# Shaping a nanobody against a Pseudomonas DUF2513 protein

The target was a DUF2513 domain-containing protein from Pseudomonas sp. ICMP 460, possibly just one domain of it. The site combined helical surfaces, including one near the N terminus, with adjoining loops.

Target sequence: MERNLNLALSILQTVAKHQDLAGISSMLLINSLMGTQNGIQAIQCDGYIDLIHHLDLLVGAGYLLCHGRNPSLIGDEVGCSNEPTFYHLTWAGHDLLDALSSR

Starting nanobody: QVQLVESGGGLVQAGDSLRLSCAASGRTFGINAMGWFRQALGKEREFVAVIFVNFGRTYYTDSVKGRFTISRDNAKNTVYLQMNSLKPEDTAVYYCARNDGAGPDDYSDPDEYDYWGQGTQVTVSS

Predicted complex (target, then binder):
Amino acid sequence: MERNLNLALSILQTVAKHQDLAGISSMLLINSLMGTQNGIQAIQCDGYIDLIHHLDLLVGAGYLLCHGRNPSLIGDEVGCSNEPTFYHLTWAGHDLLDALSSR
Amino acid sequence: QVQLVESGGGLVQAGDSLRLSCAASGRTFGINAMGWFRQALGKEREFVAVIFVNFGRTYYTDSVKGRFTISRDNAKNTVYLQMNSLKPEDTAVYYCARNDGAGPDDYSDPDEYDYWGQGTQVTVSS
């Protein structure tokens, strides 16, 4: 699978723009990028698997962190655990976004 | 740095077709969605159509469904609005808009778009 730089940057921009203390939920992130209105619609679209793979690539490269609902609060854990999943930009993710956006 | 320039507007008769183009320059990656809005004289700017760039999903306002088609040429970084069966009520200034990561729910809200073109006039006479 080839990396899609437009998709990767779209992901980083969306997370940066919409994350709060809990990050952005995977459902909101996926729906925003795919233009879908719910998870069932998203799963059925072409490209869903590519999107998930890009999220995995960005997490593995250290640009995103996936976690449970509130990893800095009681009971939640860091990791791409089951529902709900949330994403934050890491420090490196912010640096990459800044570098690409200044071009 | 990002600039959007619309073209293809003009004066036509009811029932005619027009194709609007929106050429983008500057940063061409990281685009989430591109859309068309229109503003008739004395009215607020209204949503017409959107395409979600990475996956190709499209939406249209009800009054143009079946008549208008939004599309994108990935190689040329250009978005098109094909307008068929034009009606006098389609008369407006048409604006191209670009979103670089908006919230998931409100592609029809002008405030969700980061960059705008200057607009092109479409006039449909009866």

All structures and binding effects here were computed, not measured in a laboratory. Residues are numbered sequentially along each chain, without an antibody numbering scheme. A script chose the swaps, always in the nanobody, and each design was compared with the best so far, called the template.

## CDR2 and the target's Met34–Gly35 stretch

With isoleucine in place of Asn32, phenylalanine in place of Asn54, tyrosine in place of Arg57 and threonine in place of Gly103, predicted binding weakened sharply. The two asparagines had supplied hydrogen bonds, Asn32 to the backbone of target Ser32 and Asn54 to target Asn6 and Ser10, which their greasy replacements could not offer. No reliable pose emerged, and no single swap could be blamed.

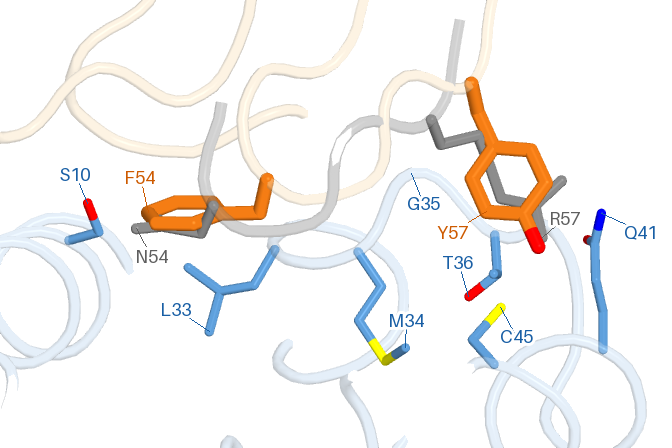
Tyrosine at 57 and phenylalanine at 54 near target Ser10, Met34, Gly35 and Gln41, with old side chains gray, new ones orange and target residues blue. Throughout, dashed lines are the polar contacts of just the one model drawn; the text goes by what most predictions agree on, which may be fewer bonds.

As for valine in place of Phe52 and tyrosine in place of Asn54, the binder ended up with about the same predicted binding. Valine only grazed target Leu33 and Met34, where the ring had rested on Met34 and Gly35. Tyrosine gave up the bonds to target Asn6 and Ser10 but kept Leu7, reached Asn4 and hydrogen-bonded to Asp50, perhaps compensating. The template stayed.

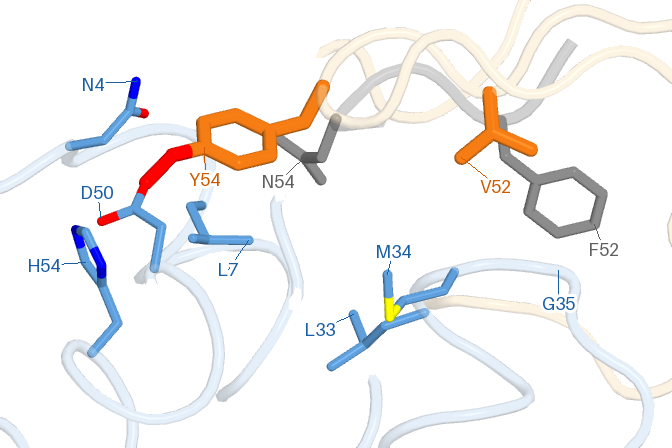
Tyrosine at 54 and valine at 52 with target Asn4, Leu7, Met34 and Asp50.

## CDR1 and CDR3 along the helical surface

The computed call for aspartate in place of Gly30 and tryptophan in place of Tyr107 was a loss. Gly30 had bonded through its backbone to target Asn6, while Tyr107 only brushed target Gln37. Added charge or bulk may have interfered, but no dependable pose was available to check.

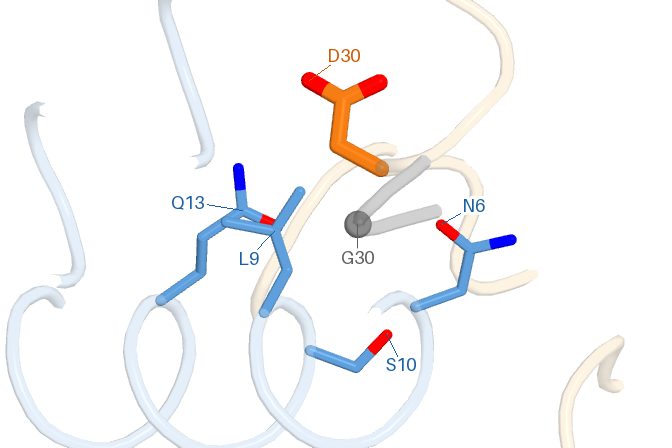
Aspartate at 30 near target Asn6, Leu9, Ser10 and Gln13.

Leucine in place of Asn32 was likely a wash. It traded the hydrogen bond to target Ser32's backbone for hydrophobic contact with target Leu33, apparently a fair exchange. The template kept asparagine.

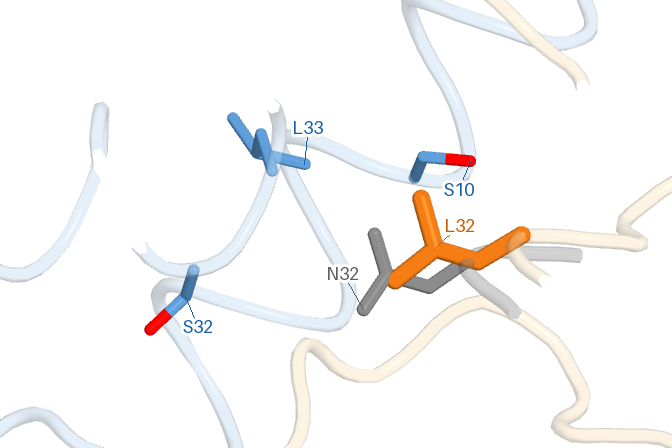
Leucine at 32 beside target Ser10, Ser32 and Leu33.

If serine went in place of Gly30 and leucine in place of Gly101, the binder was expected to bind worse. The glycines had made backbone hydrogen bonds to target Asn6 and Lys17, respectively. Side chains can restrict the backbone shapes glycine allows, though without a trustworthy pose that remained a guess.

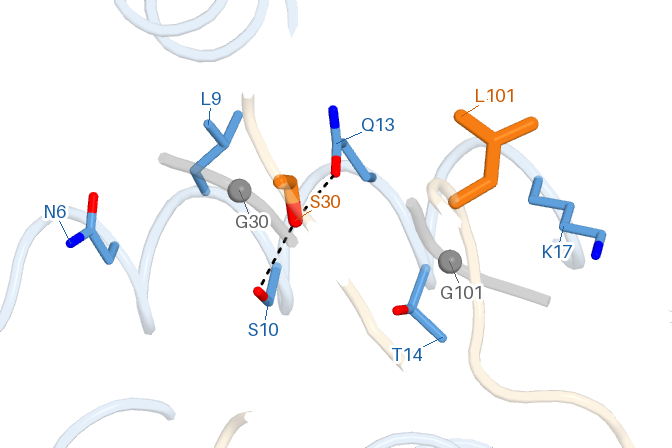
Serine at 30 and leucine at 101 near target Asn6, Gln13 and Lys17.

With aspartate in place of Gly101 and tyrosine in place of Asp114, modelled binding weakened. Target Lys17 lost both its hydrogen bond to the Gly101 backbone and its salt bridge to Asp114, and the new residues hardly reached it. An acid at 101 apparently could not stand in for that pairing.

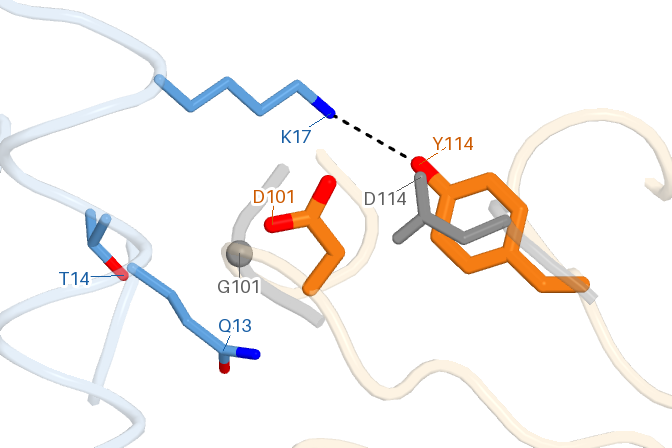
Aspartate at 101 and tyrosine at 114 with target Gln13, Thr14 and Lys17.

As for lysine in place of Asn32, the binder ended up with worse predicted binding and no convincing pose. Asparagine had bonded to target Ser32 and leucine had leaned on target Leu33, so this spot seemed to accept neutral side chains more readily than a long, charged one.

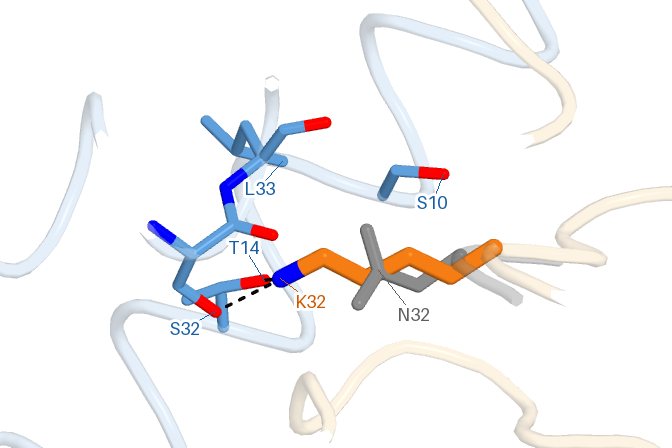
Lysine at 32 near target Ser10, Thr14, Ser32 and Leu33.

The computed call for isoleucine in place of Gly30, alanine in place of Ile31, glutamate in place of Phe52 and arginine in place of Gly101 was a heavy loss. No pose was credible. Glutamate put charge where a ring had covered target Met34, and arginine risked repelling target Lys17, but the four effects could not be separated.

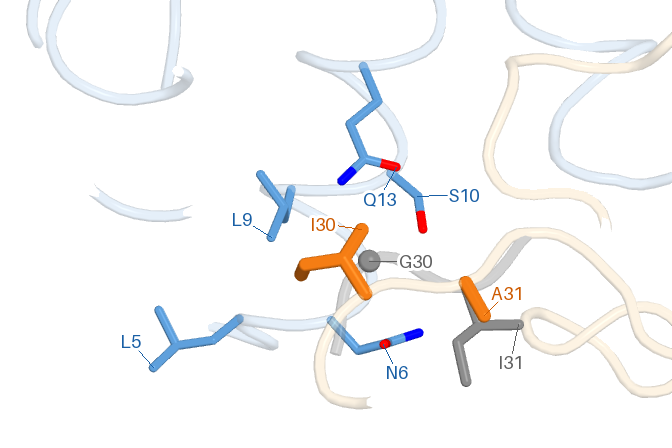
Isoleucine at 30 and alanine at 31, laid onto the earlier design's pose, near target Asn6, Leu9 and Ser10.

## CDR2 and its neighbouring loops

Leucine in place of Val53 was likely a wash. Valine had only skimmed target Asn6, and leucine found no lasting contact. The binder's Ile31 lost its backbone bonds to target Asn6 and Ser10, suggesting these were dispensable. The template was unchanged.

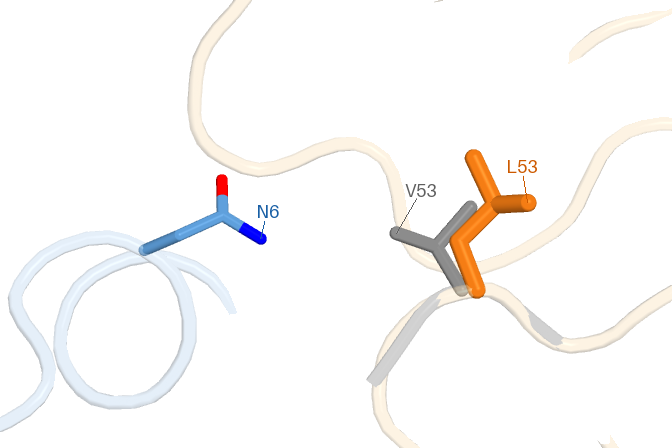
Leucine at 53 with target Asn6.

If leucine went in place of Asn32, histidine in place of Asn54, asparagine in place of Arg57 and valine in place of Pro104, the binder was expected to bind better. Histidine kept the hydrogen bond to target Ser10 while packing against Asn6, Leu7 and Ser10. Asn57 bonded to the backbone of target Met34, replacing arginine's contacts with Gly35, Thr36 and Gln41. The new leucine met target Ser32 and Leu33, and valine added target His18 to proline's contacts with Leu28 and Ser32. No swap could claim the gain alone, and all four entered the template.

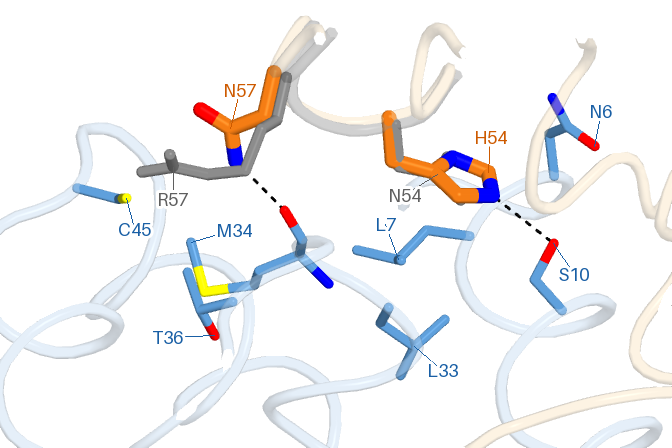
Histidine at 54 and asparagine at 57 with target Asn6, Leu7, Ser10 and Met34.

With asparagine in place of Gly30 and leucine in place of Ala33, predicted binding improved. The direct contacts did not explain it: Asn30 lost glycine's backbone bonds to target Asn6 and Gln13 and only grazed Leu9, while position 33 had no stable contact before or after. The effect may have been indirect, since binder Phe52 gained target Leu33, Phe55 gained target Asp50, and Tyr59 moved its backbone-directed bond from target Gly35 to Met34. Both swaps were carried forward.

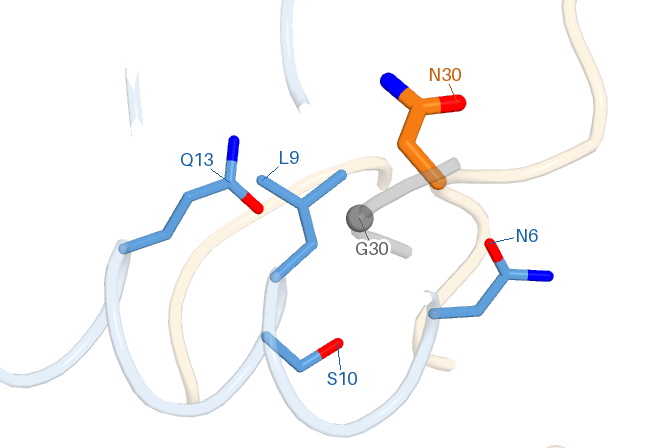
Asparagine at 30 near target Asn6, Leu9, Ser10 and Gln13.

As for serine in place of Asn57, the binder ended up with far worse predicted binding. Serine still bonded to target Met34's backbone and even touched Gly35. However, those recently gained contacts of binder Phe52, Phe55 and Tyr59 disappeared as others formed, hinting that the shorter side chain seated CDR2 differently.

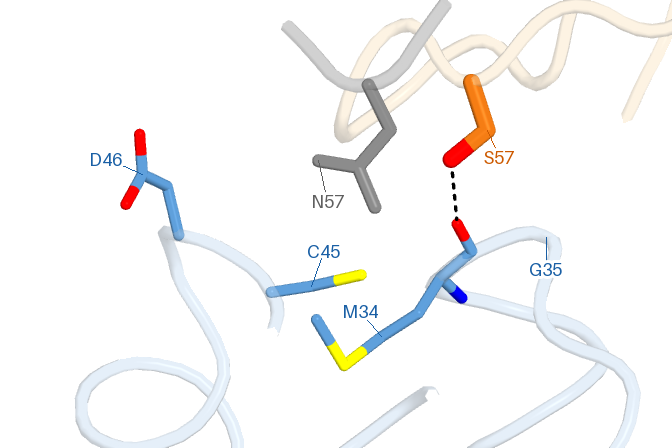
Serine at 57 with target Met34, Gly35, Cys45 and Asp46.

The computed call for methionine in place of His54 was a large loss. Methionine retained target Leu7 but lost Asn6 and the hydrogen bond to Ser10, and binder Phe52 slipped off target Leu33 and Met34. Asparagine, tyrosine and histidine had each found a hydrogen-bond partner from here, so a polar group probably mattered.

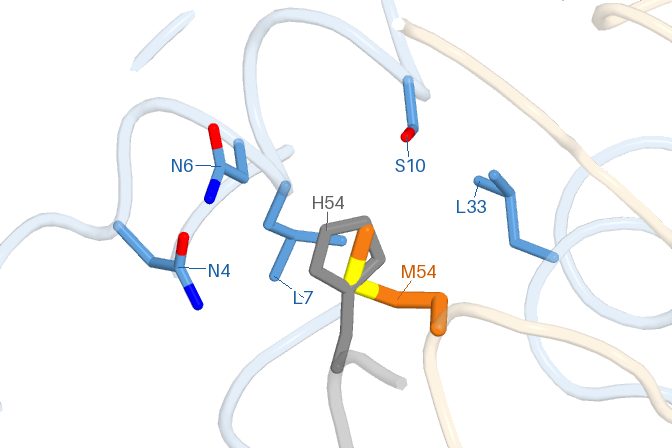
Methionine at 54 with target Asn6, Leu7 and Ser10.

Asparagine in place of Phe55 with isoleucine in place of Gly103 was likely a major setback, leaving no reliable pose. Phe55 had filled a largely hydrophobic patch of target Leu7, Met34, Gly47, Asp50 and Leu51, which a small amide would cover poorly. Gly103 had bonded through its backbone to target Thr14, so either swap could have hurt.

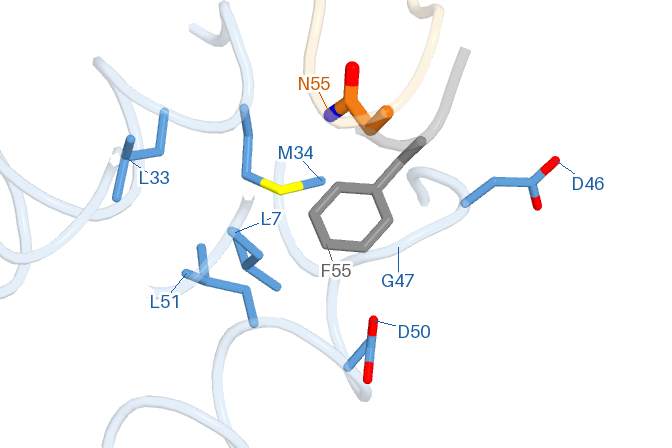
Asparagine at 55 near target Leu7, Met34, Gly47, Asp50 and Leu51.

## Position 29 and CDR3

If valine went in place of Phe29, the binder was expected to bind equally well. Phe29 had rested on target Leu9 and Arg103, with a backbone bond to Asn6, whereas valine only brushed Asn6 and Arg103. The ring seemed to contribute little, though the template kept it.

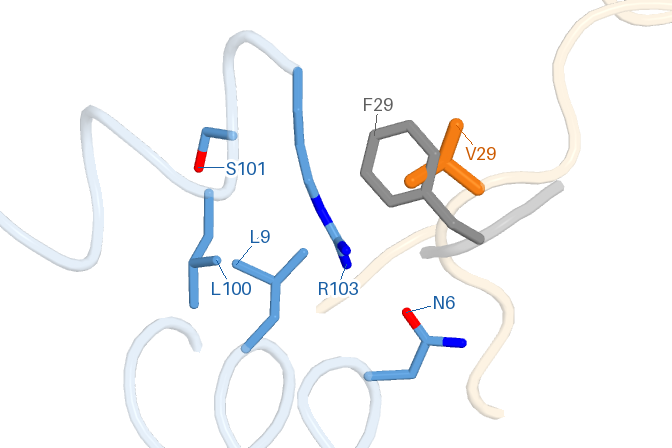
Valine at 29 with target Asn6, Leu9 and Arg103.

With tyrosine in place of Phe29 and alanine in place of Gly103, modelled binding held steady. Tyrosine made only glancing contact with target Asn6, Leu9 and Ser101. Alanine exchanged glycine's backbone bond to target Thr14 for packing against Leu28, so a small side chain appeared to fit. Neither swap was kept.

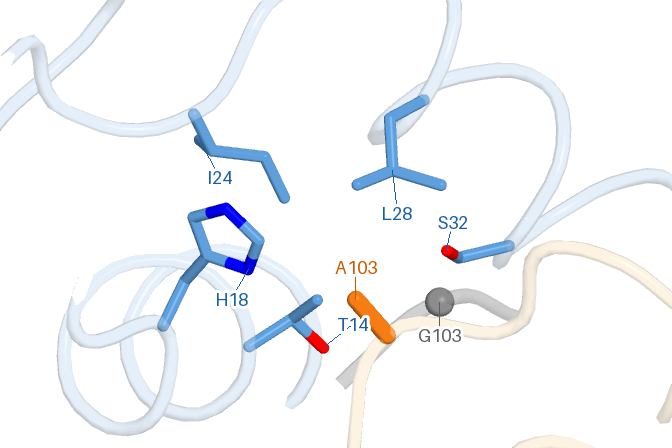
Alanine at 103 near target Thr14, His18 and Leu28, with the old binder laid onto the new pose.

As for histidine in place of Asn99, the binder ended up with better predicted binding. Neither residue consistently touched the target, so contacts offered no explanation, although histidine might have helped shape CDR3. It joined the template.

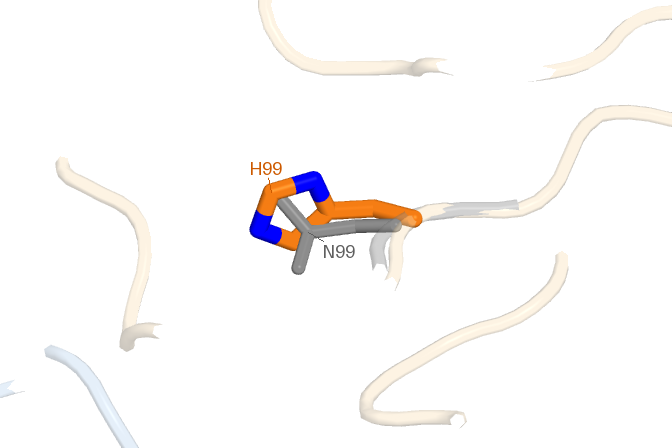
Histidine at 99, with no target residue close enough to be drawn.

The computed call for methionine in place of Phe29 was no change. The ring's packing on target Leu9 and Arg103 gave way to light contact with Asn6 and Arg103, again suggesting a forgiving position. Phenylalanine stayed.

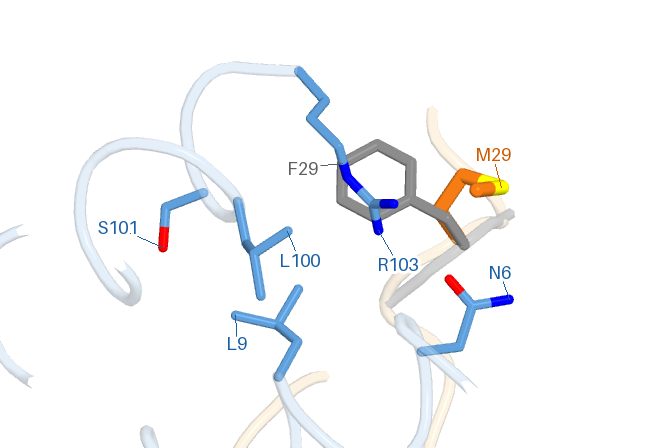
Methionine at 29 with target Asn6, Leu9 and Arg103.

## What this target wants

The best design carried Asn30, Leu32, Leu33, His54, Asn57, His99 and Val104. It was predicted to bind far better than the starting nanobody, with a confidently modelled interface.

Final nanobody: QVQLVESGGGLVQAGDSLRLSCAASGRTFNILLMGWFRQALGKEREFVAVIFVHFGNTYYTDSVKGRFTISRDNAKNTVYLQMNSLKPEDTAVYYCARHDGAGVDDYSDPDEYDYWGQGTQVTVSS

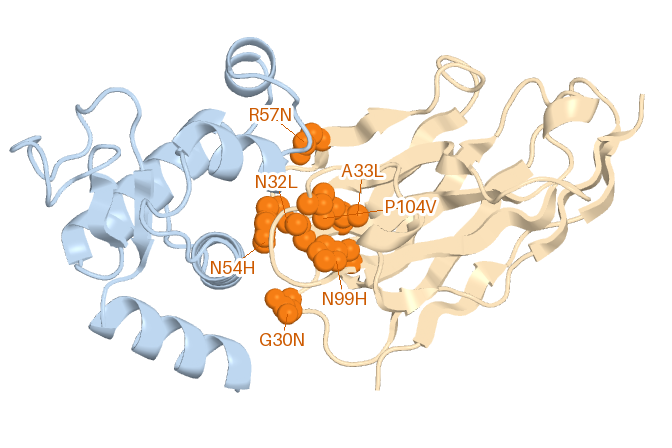
The final complex, with the target pale blue, the binder pale orange and side chains that differ from the start as orange spheres.

The predictions favored an interface built around CDR2. Binder position 54 suited a side chain that could both pack and hydrogen-bond, with histidine reaching target Ser10, and position 57 preferred asparagine to serine beside target Met34. Aromatics at 52, 55 and 59 covered the target's Leu33–Gly35 stretch and its Leu7–Leu51 patch, although none was tested alone and valine at 52 was tolerated alongside Tyr54.

Around that core, the models favored a neutral residue at 32, a small one at 103 and histidine at 99, while position 29 accepted varied nonpolar or aromatic side chains. The clearest swaps to avoid were lysine at 32, methionine at 54 and serine at 57. On weaker evidence from combined swaps, the predictions also favored leaving Phe55, Gly101 and Asp114 alone.